The binder covers a patch of the type III secretion chaperone SycN from Lampropedia aestuarii where a helical stretch lies beside a set of beta strands. The binder is a nanobody, and we follow it through a series of mutants, comparing each with the parent sequence, meaning the best design so far. Every structure and every verdict on binding here is computed rather than measured.

Target sequence: MSLEQALTELGQNIQLEISPAQAAQGLQLRLDSQARLGIAAHETHVRVHISHPVQAYETSPLLLRALKQDTMASGDALIQHGWFEQDAQDWFVQAIQIPLEQINATRLLQAIDLLMSRFELLRAS

Starting nanobody: QVKLEESGGGLVQAGGSLRLSCAASERTPSVKAVAWFRQAPGAEREFVAVILLSSGRTYYADSVKGRFTISRDNAKVTVYLQMNNLKREDTAVYFCAVYVTDDEEDLPIFQPYWGQGTQVTVSS

Numbering runs sequentially along each chain and follows no antibody scheme.

We begin with Y99D and D102T in CDR3, the third binding loop. The starting nanobody cannot be placed reliably on the target, so the old contacts are unknown. The binder with these edits should bind less avidly than the parent sequence. Its placement is also uncertain, leaving no structural explanation, and we discard it.

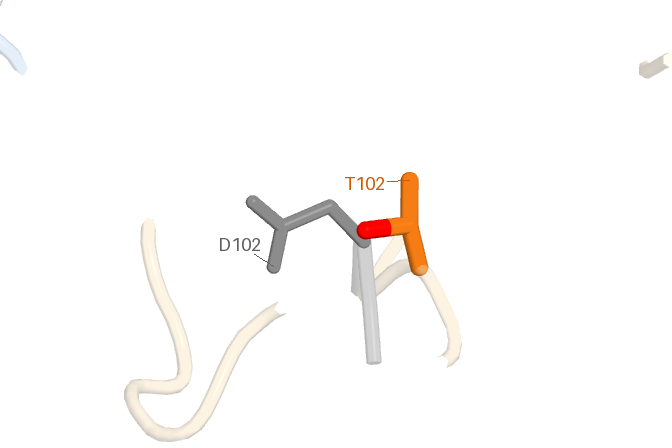
D102T, with the old binder laid onto the new pose, the old side chain gray and the new one orange; target residues, otherwise blue, are too distant to draw. Each close-up shows one of several predicted models, with close polar atoms joined by dashes; the text counts only contacts that most of the models share.

Next come K32R in CDR1 and F110L in CDR3, again with no known prior contacts. For this mutant, binding probably improves, and it becomes the parent sequence. A defined pose appears: Arg32 hydrogen-bonds to the backbone of target Trp83, while Leu110 rests against target His81 and Gly82 and pairs backbones with His81. A smaller residue at 110 may let the loop reach the strand, though neither edit is tested alone.

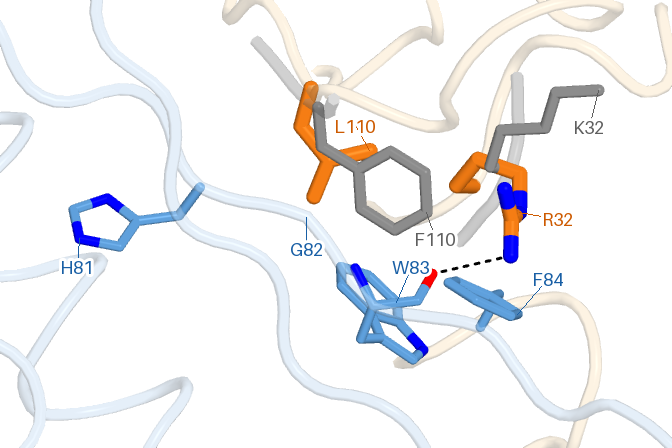
F110L and K32R beside target His81, Gly82, Trp83 and Phe84.

L52T changes a CDR2 leucine lying against target Leu63, L107I changes a contact with target His49 and Val93, and P108T changes one with target Phe84. This mutant's predicted binding underperforms the parent sequence. No reliable pose remains, perhaps because polar, beta-branched threonines suit these hydrophobic contacts poorly. We drop all three.

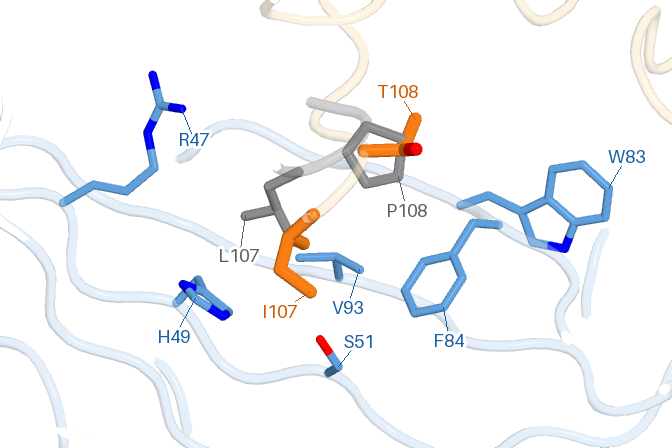
L107I and P108T near target His49, Trp83, Phe84 and Val93.

Y59T and Y99S remove rings that touch target Ser60 and Leu67, respectively. The binder with both should bind less avidly, so the tyrosines stay. The pose again becomes uncertain; plausibly the short replacements cannot reach the helix.

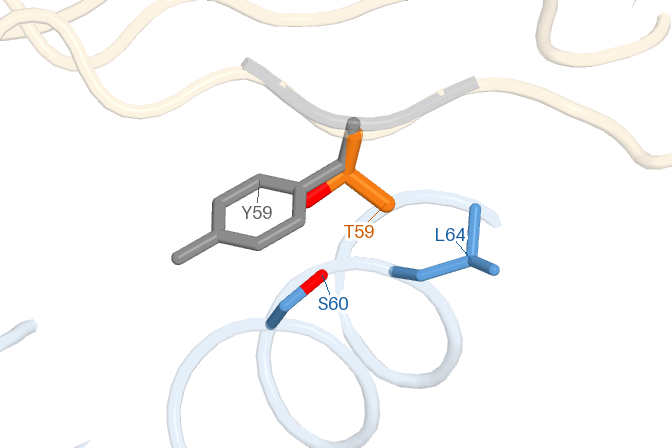
Y59T near target Ser60 and Leu64, with the mutant laid onto the earlier pose.

Y99Q revisits the tyrosine on target Leu67, and P108G the proline on target Phe84. Binding probably persists about unchanged, and we keep the parent sequence. Gln99 finds no lasting partner, and Gly108 only grazes target His81 to Trp83. Binder Glu105 gains a contact with target Ala40 while binder Ile109 and Leu110 lose some packing, so gains and losses may cancel.

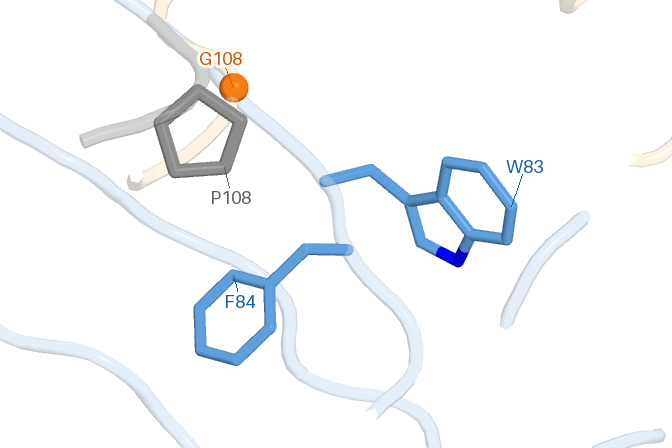
P108G beside target Trp83 and Phe84.

Now P108G is combined with L52F and V100A. Beforehand, Pro108 meets target Phe84, Leu52 meets target Leu63, and Val100 has no steady partner. This mutant's predicted binding far outperforms the parent sequence, and all three edits are adopted. Phe52 spans target Leu63 and Leu67, Gly108 forms a backbone hydrogen bond with target Trp83, and Ala100 remains unengaged. Glycine has the amide hydrogen that proline lacks, and phenylalanine covers more hydrophobic surface. Both may contribute, although glycine brought no net gain alongside Y99Q.

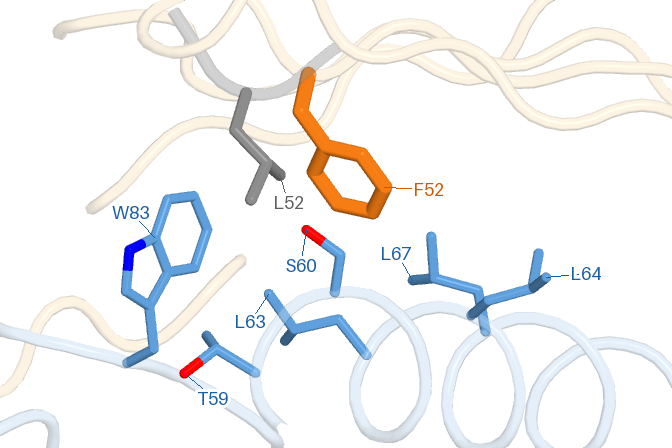
L52F among target Ser60, Leu63, Leu64 and Leu67.

V50R alters a CDR2 valine that brushes target Leu64 and Leu67, while L107M alters the leucine against target His49, Phe84 and Val93. The binder with this pair should bind far less avidly, and we reject it. It has no dependable pose. A bulky charge beside the helix leucines is a plausible cause, but methionine may share the blame.

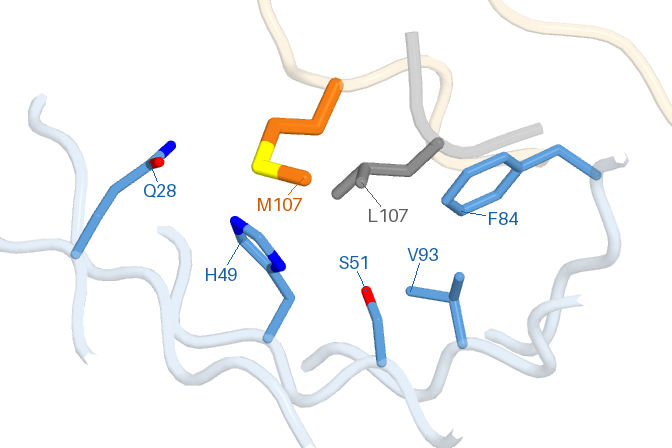
L107M near target His49, Phe84 and Val93.

R32S replaces the arginine that leans on target Trp83 and bonds to its backbone; L107F enlarges the leucine on target His49, Phe84 and Val93. Binding probably deteriorates, so neither is kept. Phe107 retains those partners, but Ser32 loses its hold, and the salt bridge from binder Asp102 to target Arg47 disappears. Serine seems too short, and the ring may shift CDR3.

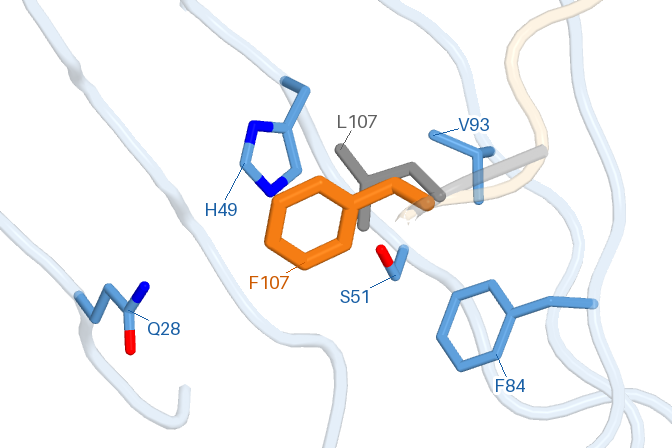
L107F with target His49, Phe84 and Val93.

D106R and Q111N change CDR3 residues that only skim the target, the first at Phe84 and the second at Arg47 and Gln80. This mutant's predicted binding parallels the parent sequence, which we retain. Arg106 still skims target Phe84 and Asn111 target Gln80, suggesting that these marginal side chains contribute little.

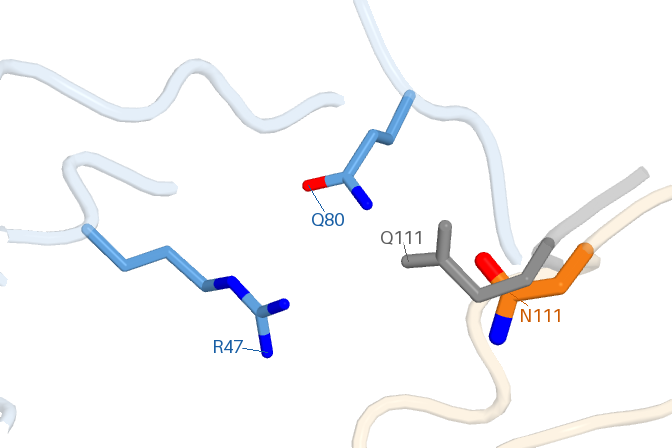
Q111N near target Arg47 and Gln80.

R32V again replaces the partner of target Trp83, and E104N replaces a glutamate that hydrogen-bonds to target His42 and forms a salt bridge with target Arg47. The binder with these edits should bind less avidly, and we set it aside. Val32 makes no lasting contact, and Asn104 only brushes the former partners. Lost reach and lost charge could both matter.

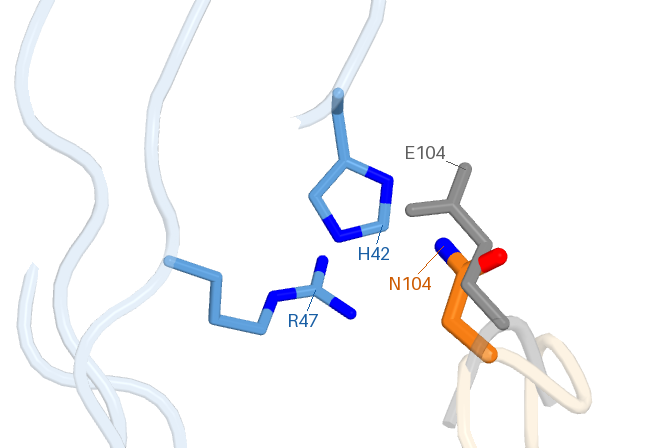
E104N beside target His42 and Arg47.

Y59L changes the ring on target Ser60 and Leu64, and L110E changes a leucine that touches target Trp83 and pairs backbones with target His81. Binding probably deteriorates sharply, and the parent sequence stands. Leu59 reaches only target Leu64; Glu110 keeps the backbone bond but loses the tryptophan contact. A backbone bond apparently cannot make up for lost packing, and burying a carboxylate is generally costly.

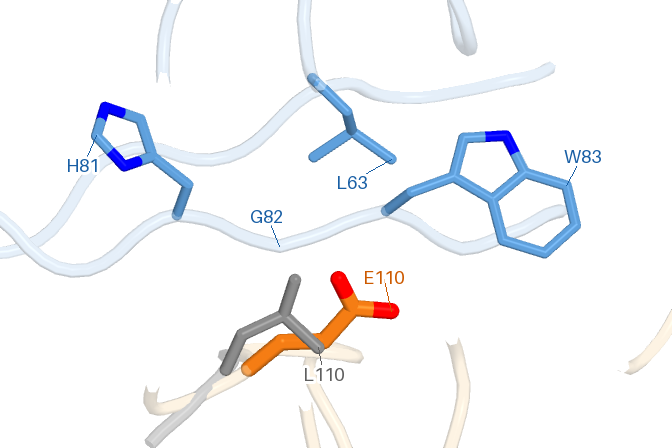
L110E among target Leu63, His81, Gly82 and Trp83.

A33I enlarges a CDR1 alanine with no steady partner, and S54R a CDR2 serine that grazes target Trp83. This mutant's predicted binding outperforms the parent sequence, and we carry both forward. Ile33 lies against target Leu67 and Trp83, whereas Arg54 has no stable contact in this model. The likely gain is hydrophobic filling between helix and strand, though the edits are not separated.

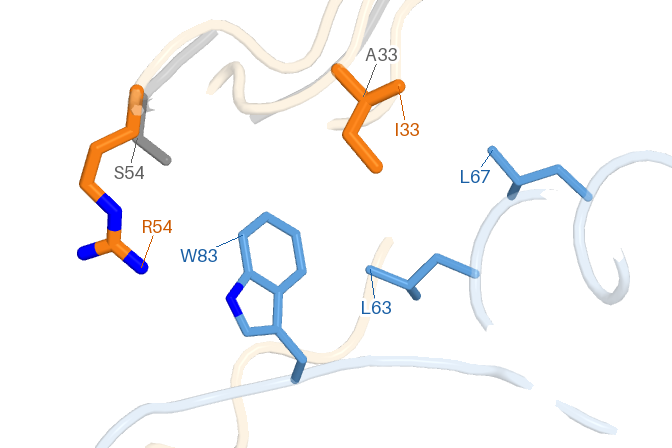
A33I and S54R near target Leu63, Leu67 and Trp83.

R57K and D106P alter residues in light contact with target Ser60 and Phe84, respectively. The binder with both should bind more avidly, and it becomes the parent sequence. Lys57 and Pro106 touch the same partners just as lightly, so the contacts do not explain the gain. Proline might stiffen CDR3.

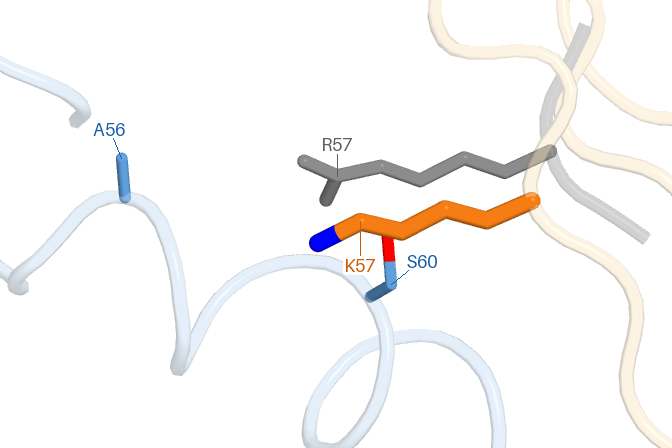
R57K near target Ala56 and Ser60.

L107I reshapes the leucine on target His49 and Val93, while I109M lengthens the isoleucine on target Gln80 and Val93. Binding probably deteriorates, and we keep neither. Both new side chains actually touch more residues, with Ile107 adding target Phe84 and Met109 adding target His81, Gly82 and Ala95. Binder Arg32 loses its hydrogen bond, perhaps a sign of a shifted fit. More contacts need not mean a better interface.

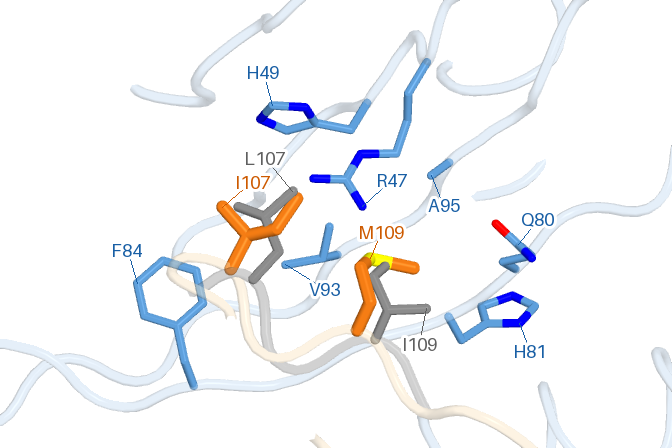
L107I and I109M with target His49, Gln80, Phe84, Val93 and Ala95.

S30N changes an unengaged CDR1 serine, and R32K the arginine bonded to target Trp83. This mutant's predicted binding parallels the parent sequence, which stays. Asn30 remains unengaged, and Lys32 lies against the tryptophan without the hydrogen bond. Taken with the serine and valine results, this suggests that length at 32 matters more than that bond.

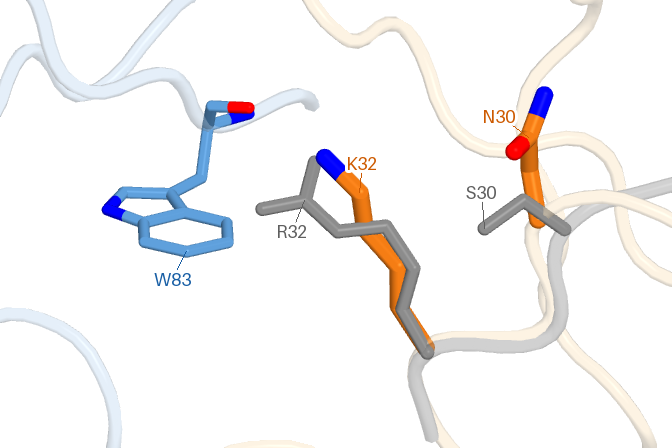
R32K and S30N with target Trp83.

I33V trims the isoleucine on target Leu67, and G108P replaces the glycine bonded to the backbone of target Trp83. The binder with these edits should bind far less avidly, so we reject them. Val33 scarcely reaches the leucine, and Pro108 touches target Phe84 but cannot donate the backbone bond. Both losses plausibly contribute.

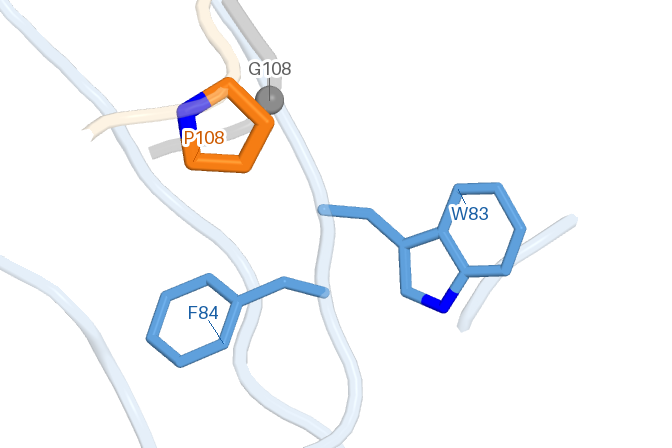
G108P beside target Trp83 and Phe84.

F52L shrinks the residue on target Ser60 and Leu63, and I109T the one on target Gln80 and Val93. Binding probably deteriorates greatly, and both are dropped. The mutant cannot be placed with confidence, perhaps because packing weakens on helix and strands at once.

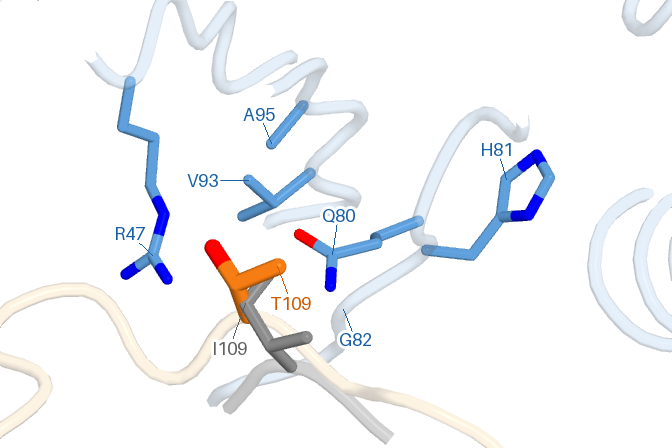
I109T near target Gln80, His81, Val93 and Ala95.

The best design overall carries K32R, A33I, L52F, S54R, R57K, V100A, D106P, P108G and F110L. It has a confidently modelled interface and is predicted to bind far better than the start.

Its sequence: QVKLEESGGGLVQAGGSLRLSCAASERTPSVRIVAWFRQAPGAEREFVAVIFLRSGKTYYADSVKGRFTISRDNAKVTVYLQMNNLKREDTAVYFCAVYATDDEEPLGILQPYWGQGTQVTVSS

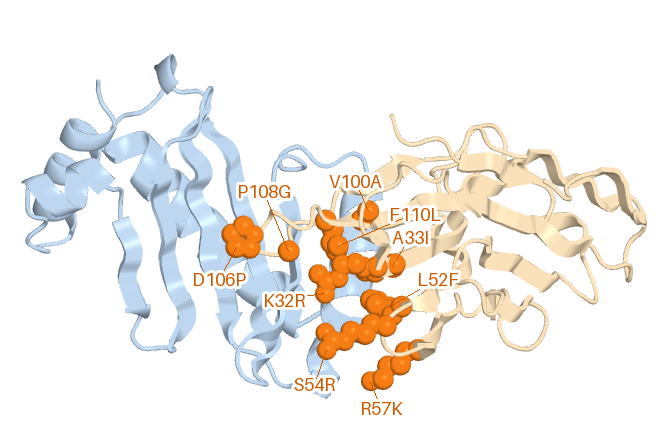
The final complex, with the target pale blue, the binder pale orange and side chains that differ from the start as orange spheres.

What does this target want? Along its strands, the predictions favor backbone pairing from binder Gly108 to target Trp83 and from binder Leu110 to target His81, supported by the hydrophobic Leu107 and Ile109 over target Val93. They also favor a long side chain, arginine or lysine, at binder position 32 against target Trp83.

On the helix, they favor bulky hydrophobic or aromatic residues: binder Ile33 and Tyr99 on target Leu67, Phe52 on target Leu63, and Tyr59 on target Leu64. The nanobody framework extends this cover, with Phe47 on target Leu64 and Lys68, and Phe37 and Trp114 on target Thr71. The final model also has salt bridges from binder Arg54 to target Glu85 and from binder Glu105 to target Arg47, though their individual worth is untested.

Because the edits come in groups, the warnings are inferences. The predictions favor keeping charge out of binder positions 50 and 110, keeping proline out of 108, leaving the shapes of Leu107 and Ile109 alone, and avoiding small replacements at 32, 33, 52 and 59.